Engineer: The target is an HPt domain-containing protein from Rhodobacterales.

Target sequence: MIALAERERLFEQRVQKTRARFVANLPERLEAIREAARSSEATDGRETQLRKVHRLLHDMAGSAAMLELAEIETSVRRALEIAEEADVRNSPFNREELFLIEAALFDIQATADRTHTKNRTDTA

Starting minibinder sequence: MSSRLKFLERILDYMDKDPLFYSADNYINLFIALLDEEERKEAIEYLKEFKKKNKNYTYEDLYNAVREYLLKRREKLKKEQ

Predicted structure:
Amino acid sequence: MIALAERERLFEQRVQKTRARFVANLPERLEAIREAARSSEATDGRETQLRKVHRLLHDMAGSAAMLELAEIETSVRRALEIAEEADVRNSPFNREELFLIEAALFDIQATADRTHTKNRTDTA
Amino acid sequence: MSSRLKFLERILDYMDKDPLFYSADNYINLFIALLDEEERKEAIEYLKEFKKKNKNYTYEDLYNAVREYLLKRREKLKKEQ
């Protein structure tokens, strides 16, 4: 039987590990979003690529919010706004929207790199 | 309030303020990753039973099932304090 205080400590450790994993996995997740955005007119299975971009960004924003990564959440929401509008409109990204999404995805990675560098120093 | 209860409250708040049925898996998977071993088995079993009983479930059905589970979990954690 685990005491209540120890259970709380272990939970906090899992949150910290999950936060670190979220940041570490961002490059792969951003590439998946980038690929879906560039193929936004395609349908694959039950989900259009347009819906996939919207869902993946929403998931990323939500995870960042829950893991208290406010700067990353803010940068993700810039891309999410574009993806949500396109999904509601149900039409592929035009050239300007693709440019803005690519810029926003770059900003997400740049924000994460600053956060990752800081976290690496703290975890010594 | 415990860290586990605070985290669960954040998930439920986020689900209410910015709902997207297609994100149901993300919420439950994030929550499951943070549970201890006994809690994780219970959550996995709940989802397995839901999917077995509802083979043609929609994203909305899954989202509502996840939300219902998290609400029950919140009440359980409140009693543990």

Analyst: All structures and binding effects here are computed predictions, not measurements.

Engineer: Binder Ile11, in helix 1, rests against target Met66. Is binding better after Ile11Met, or not?

Analyst: Better, by prediction, so this becomes the parent. Met11 touches the same residue, and its flexible, unbranched chain may fit there more easily.

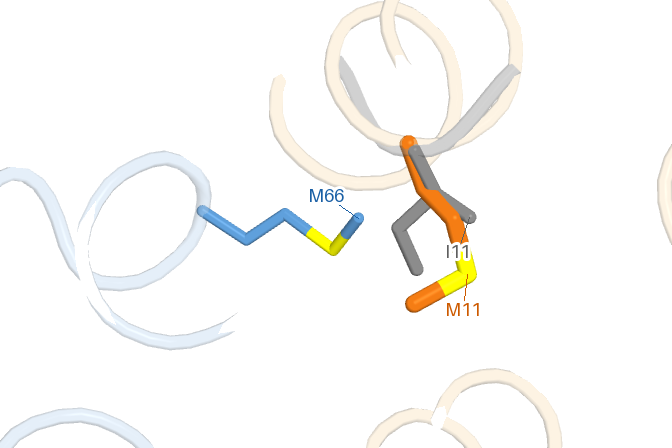
Ile11Met beside target Met66, with the old side chain gray, the new one orange and the target blue. Dashes in these pictures mark polar contacts in a single prediction; some don't hold up in repeat predictions, and the text doesn't count them.

Engineer: In helix 2, binder Asn26 hydrogen-bonds to the target's Ser63 and Asp59 backbone. How would Asn26Ser change engagement?

Analyst: It weakens predicted engagement, so the parent stays. Serine bonds to target Asp59 but loses Ser63, probably being too short to bridge both.

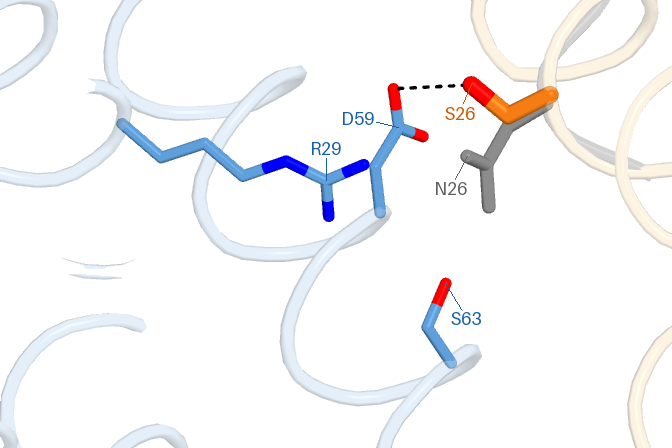
Asn26Ser with target Asp59 and Ser63.

Engineer: Binder loop residue Leu20 lies against target His54 and His58. Is the Leu20Phe variant a better binder than the parent?

Analyst: Yes, it's predicted to be better and is carried forward. Phenylalanine keeps both histidines and adds target Arg55. Its broad ring may cover this patch better, outweighing salt bridges lost elsewhere.

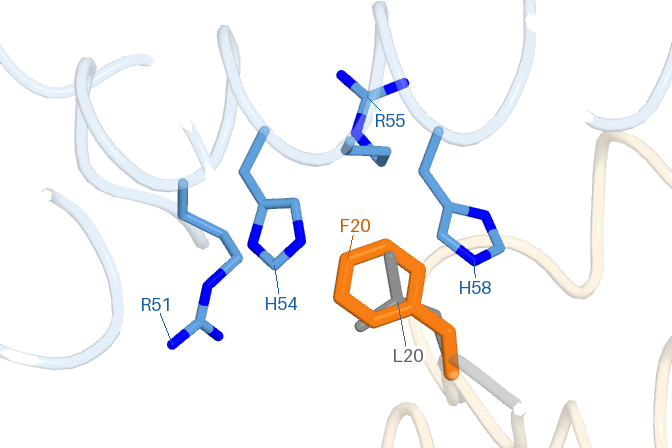
Leu20Phe with target His54, Arg55 and His58.

Engineer: Binder Arg10, in helix 1, bonds to the target's Met66 backbone and touches Glu68. Phe20 covers the histidine patch, and Glu80, in helix 4, grazes target Arg7. True or false: with Arg10Asn, Phe20Ser and Glu80Gln, binding falls below the parent's.

Analyst: True, far below in the prediction. Asn10 only brushes the target, Ser20 keeps just target His58, and Gln80 has no lasting contact. Shortening positions 10 and 20 is the likely cost, though their shares are unknown.

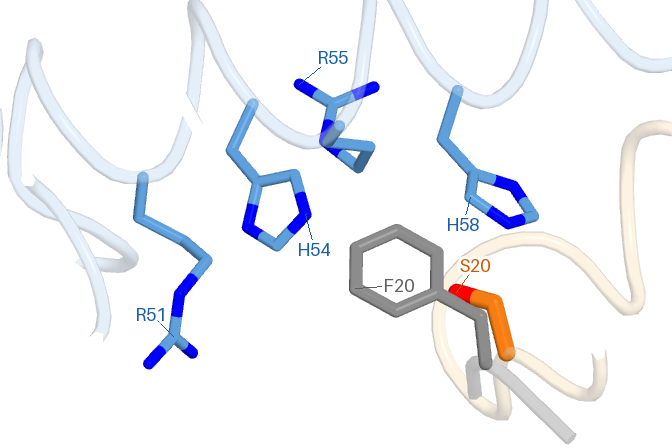
Phe20Ser with target His54, Arg55 and His58.

Engineer: Binder Phe7, in helix 1, touches target Phe11 and Met66, while Leu34, in helix 2, meets target Phe11, Arg14 and Val15. Which direction does affinity move with Phe7Ser, Leu34Ala and Arg10Phe?

Analyst: Downward, as modelled. Ser7 loses target Met66, Ala34 loses target Val15, and Phe10 touches target Ala65 and Met66 without arginine's hydrogen bond. Any of these losses could contribute.

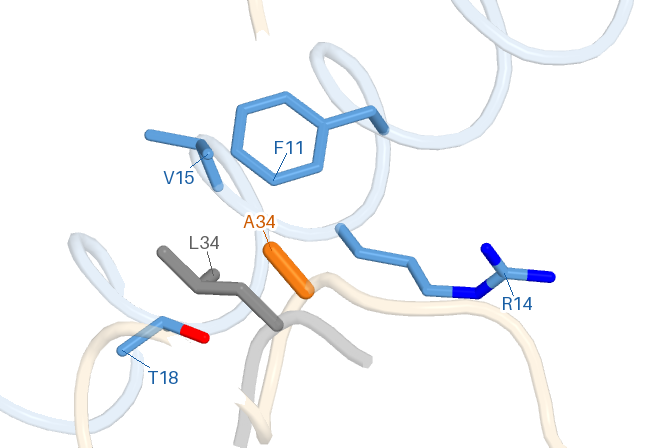
Leu34Ala with target Phe11, Arg14 and Val15.

Engineer: Binder Ser2, near the chain's start, skims target Glu8, and Leu30, in helix 2, joins Phe7 against target Met66. Up, down or flat: how do Ser2Lys, Phe7Trp and Leu30Gly affect binding?

Analyst: Down, by a large predicted margin. Lys2 gains a salt bridge to target Glu68 and Trp7 a bond to the target's Met66 backbone, but Gly30 loses contact. Glycine removes hydrophobic packing and tends to loosen helices, which may outweigh those gains.

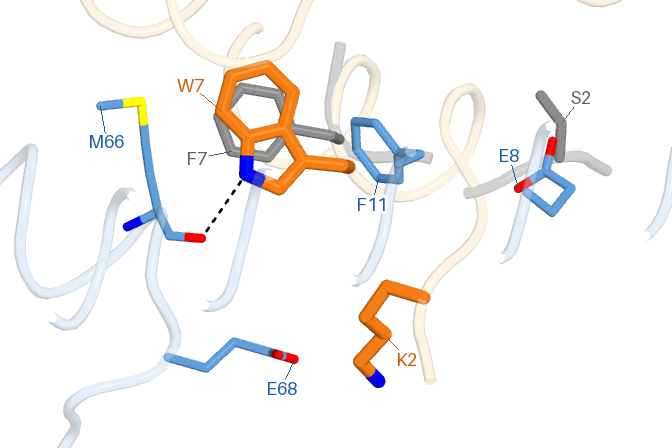
Phe7Trp and Ser2Lys with target Glu8, Phe11, Met66 and Glu68.

Engineer: Binder loop residue Asp18 hydrogen-bonds to target His58. Is binding better after Asp18Leu, or not?

Analyst: Not. It's predicted to be worse. Leucine hardly reaches the histidine, and its side chain cannot hydrogen-bond, which probably explains the drop.

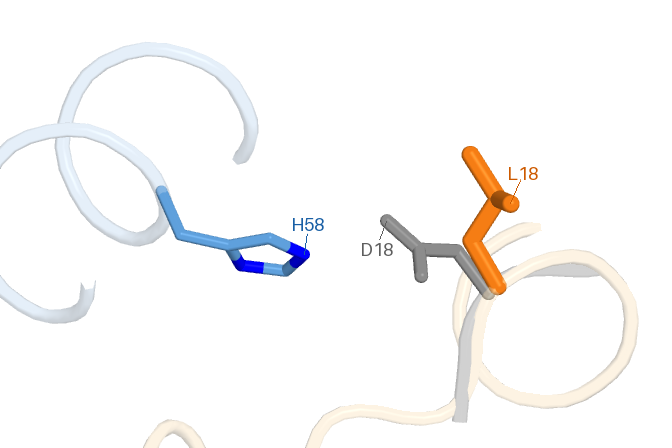
Asp18Leu with target His58.

Engineer: Binder Tyr22, in helix 2, bonds to target Arg51 and leans on Arg55. How would Tyr22Leu change engagement, together with Ser2Ala near target Glu8 and Leu34Ile at the target's Phe11 patch?

Analyst: It greatly weakens modelled engagement. Leu22 loses steady contact, Ile34 stops packing against target Arg14 but keeps its backbone bond, and Ala2 stays marginal. Binder Tyr14 and Phe20 also lose contacts, so the damage may be spread out.

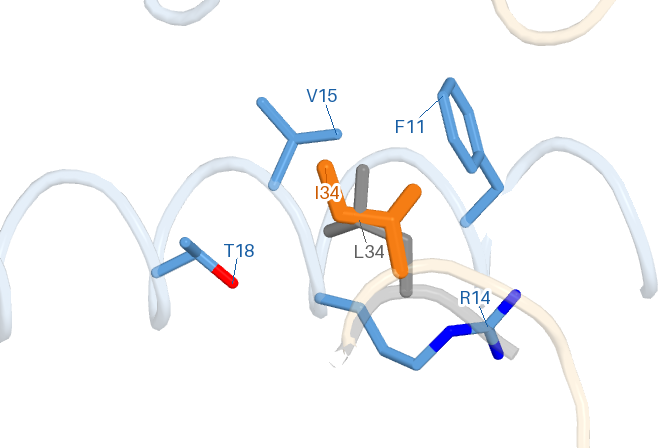
Leu34Ile with target Phe11, Arg14 and Val15.

Engineer: Binder Ser23, in helix 2, bonds to target His58 and Asp59, and Tyr59, in helix 4, touches target Arg46. Do Ser23Arg and Tyr59Pro, plus Phe20Leu at the histidine patch, make a better binder?

Analyst: No, a far poorer one is predicted. Arg23 and Leu20 only rest against target His58, and Pro59 loses contact and may disrupt its helix. Reverting position 20 undoes an earlier gain, but needn't explain the whole drop.

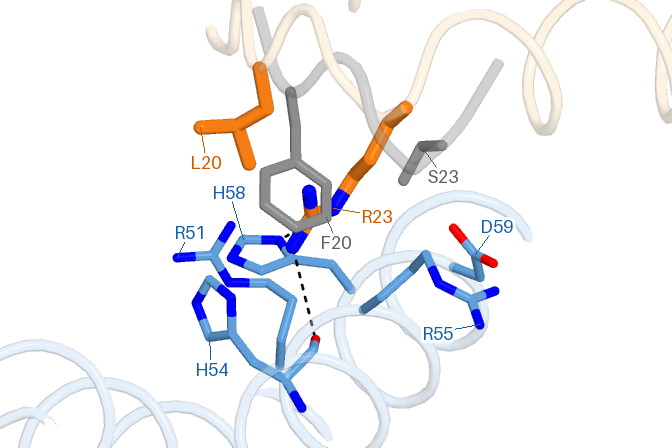
Ser23Arg and Phe20Leu with target His54, Arg55, His58 and Asp59.

Engineer: Binder Tyr14, in helix 1, covers the target's Gly62, Ala65 and Met66 and bonds to its Arg77. True or false: with Tyr14Phe, binding no longer matches the parent's.

Analyst: False; it's expected to bind about as well, though the parent stays. The ring still covers target Gly62 and Met66, and binder Arg10 gains a salt bridge to target Glu68. The hydroxyl seems dispensable.

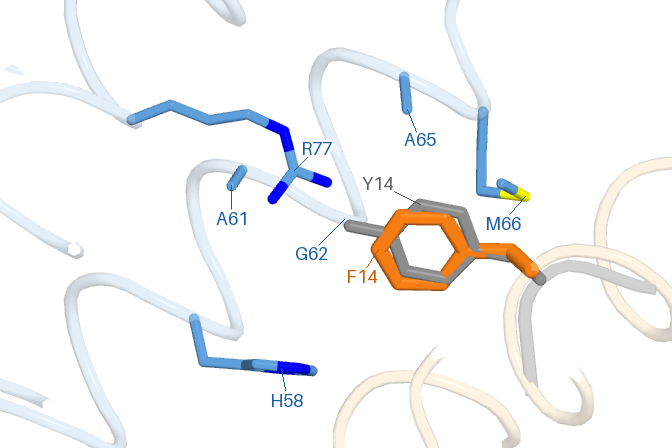
Tyr14Phe with target Gly62, Ala65, Met66 and Arg77.

Engineer: Binder Ser3, in helix 1, bonds to target Glu8 and touches Phe11. In helix 2, Tyr27 grazes target His58, and Ala33 grazes target Arg14 and Thr18. Which way does affinity move with Ser3Pro, Tyr27Phe and Ala33Glu?

Analyst: Upward in the prediction, and all three enter the parent. Pro3 nestles against target Glu8, Phe11 and Glu12, and Phe27 against target Gly62 and Met66. Glu33 touches target Thr18 and pairs with Arg21. Added packing and charge pairing plausibly outweigh binder Ser23's lost hydrogen bonds, but no single mutation can take the credit.

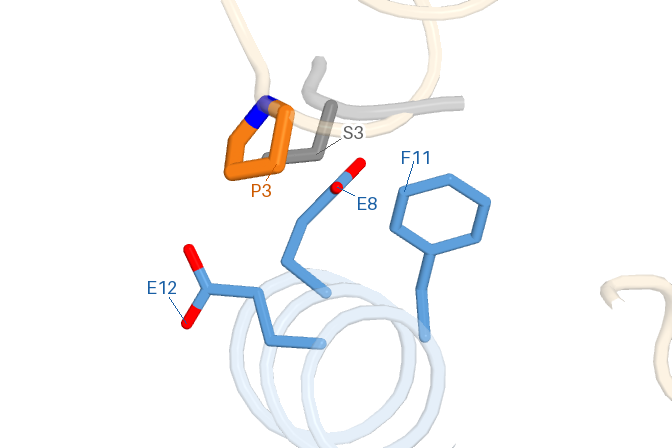
Ser3Pro with target Glu8, Phe11 and Glu12.

Engineer: Binder Tyr22 still meets target Arg51 and Arg55, while Asp25 in helix 2 and Leu77 in helix 4 lack steady contacts. Up, down or flat for Tyr22Pro, Asp25Gln and Leu77Ile?

Analyst: Flat, as computed, so they aren't kept. Pro22 retains only target Arg55, and the other two remain uninvolved. The bond to target Arg51 therefore looks optional.

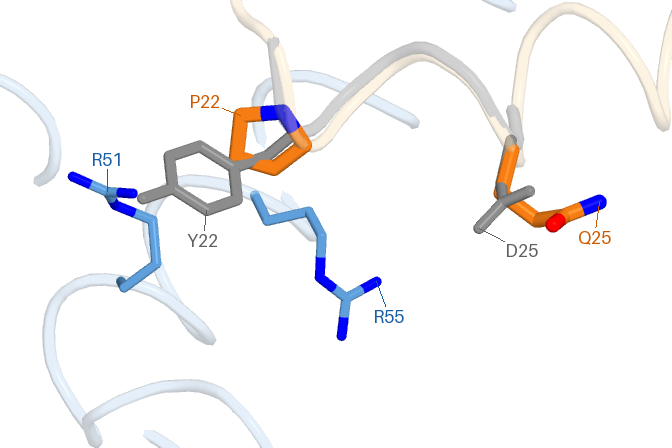
Tyr22Pro and Asp25Gln with target Arg51 and Arg55.

Engineer: Binder Asp18 still bonds to target His58. Is binding better after Asp18Glu, or not?

Analyst: Not. Predicted binding is worse. Glutamate trades that histidine for a salt bridge to target Arg77, and binder Phe27 loses its packing. Alongside the leucine result, this suggests that both length and polarity matter here.

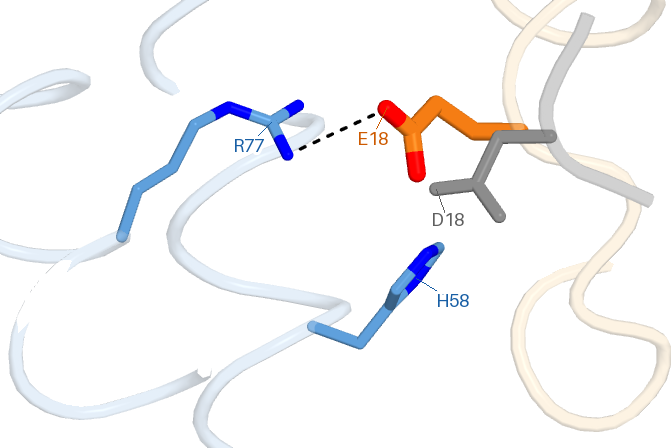
Asp18Glu with target His58 and Arg77.

Engineer: Binder Arg4, in helix 1, pairs with target Glu8, touches Phe11 and sits near the like-charged Arg7. Binder Leu34 shares that Phe11 patch, and its loop neighbour Leu35 skims target Arg14. How would Arg4Gln, Leu34Arg and Leu35Glu change engagement?

Analyst: They weaken predicted engagement. Gln4 keeps only target Phe11, Arg34 shifts some packing from target Arg14 to Thr18, and Glu35 remains peripheral. The lost salt bridge may hurt, as may new charges beside a hydrophobic patch.

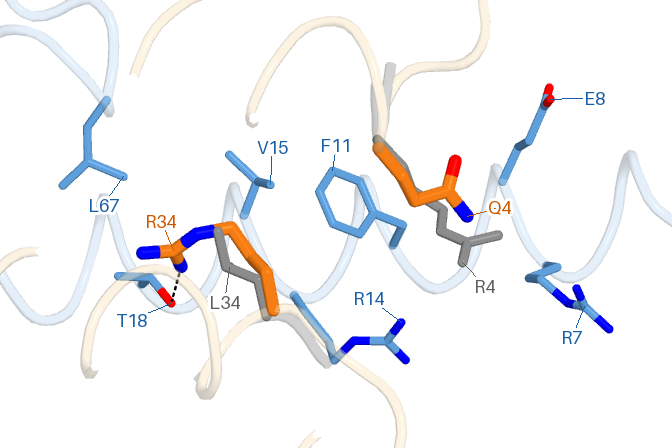
Leu34Arg and Arg4Gln with target Glu8, Phe11, Arg14 and Thr18.

Engineer: Binder Phe7 and Leu30 both meet target Met66, and Glu33 pairs with target Arg21. Is the Phe7Leu, Leu30Met and Glu33Gln variant a better binder?

Analyst: No, it's modelled as much poorer. Leu7 keeps the same partners, Met30 adds target Ser63 and Leu67, and Gln33 replaces the salt bridge with a hydrogen bond. Losing the ring or the charge may matter, but the contacts don't clearly explain so large a drop.

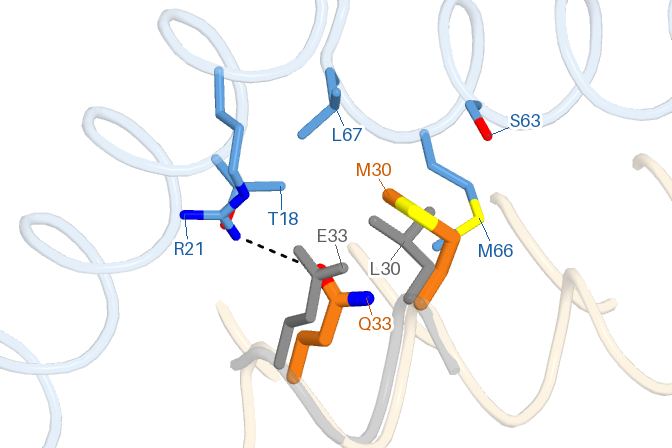
Leu30Met and Glu33Gln with target Arg21, Ser63, Met66 and Leu67.

Engineer: Binder Pro3 touches target Glu8, Phe11 and Glu12, Asn26 bridges target Asp59 and Ser63, and loop residue Asp36 pairs with target Arg7. True or false: with Pro3Tyr, Asn26Gln and Asp36Trp, binding falls short of the parent's.

Analyst: True, it's predicted to bind far less well. Tyr3 reaches target Val15, Gln26 loses the bond to the target's Asp59 backbone, and Trp36 swaps the salt bridge for packing against target Ile2, Arg7 and Leu10. Extra bulk apparently doesn't repay the lost polar contacts.

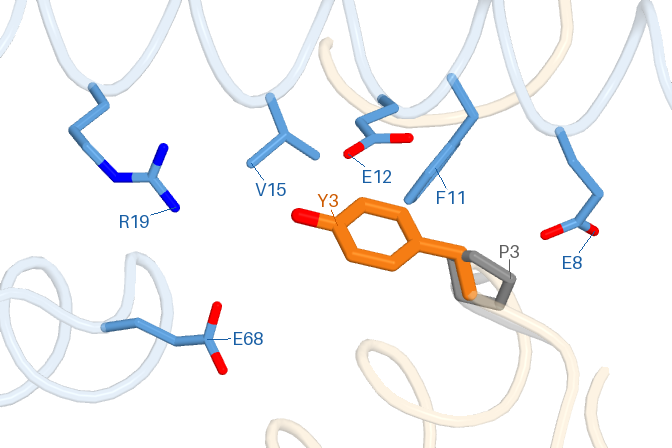
Pro3Tyr with target Glu8, Phe11, Glu12 and Val15.

Engineer: Which design comes out best overall?

Analyst: The one carrying Ser3Pro, Ile11Met, Leu20Phe, Tyr27Phe and Ala33Glu. It is predicted to bind far better than the start, with a confidently modelled interface.

Final sequence: MSPRLKFLERMLDYMDKDPFFYSADNFINLFIELLDEEERKEAIEYLKEFKKKNKNYTYEDLYNAVREYLLKRREKLKKEQ

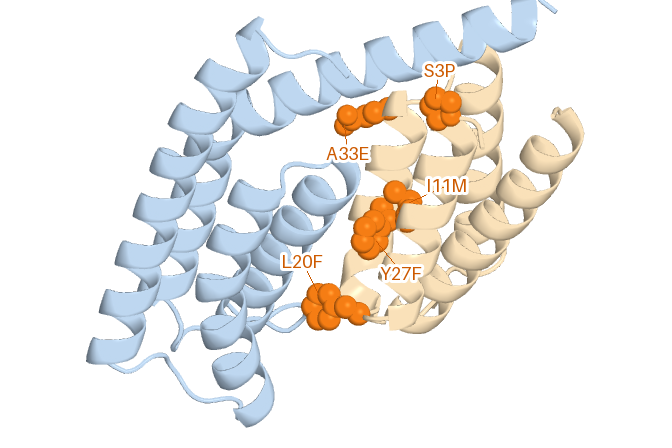
The final complex, with the target pale blue, the binder pale orange and the mutated side chains as orange spheres.

Engineer: What does this target want from a binder?

Analyst: The predictions favor hydrophobic cover for target Met66 and Phe11, supplied by binder Pro3, Phe7, Met11, Phe27, Leu30 and Leu34, with tyrosine or phenylalanine at 14. At binder position 20, they favor an aromatic ring across target His54, Arg55 and His58.

They also favor polar side chains of matching reach: binder Asp18 for target His58, and Asn26 for target Asp59 and Ser63. Binder Arg4, Arg10, Glu33 and Asp36 offer opposite charges to target Glu8, Glu68, Arg21 and Arg7, respectively. Only positions 11, 14, 18, 20 and 26 are changed alone, so the rest is less certain.

The predictions argue against stripping hydrophobic side chains, putting glycine within a helix, or trading established polar contacts for bulk, even when new contacts appear.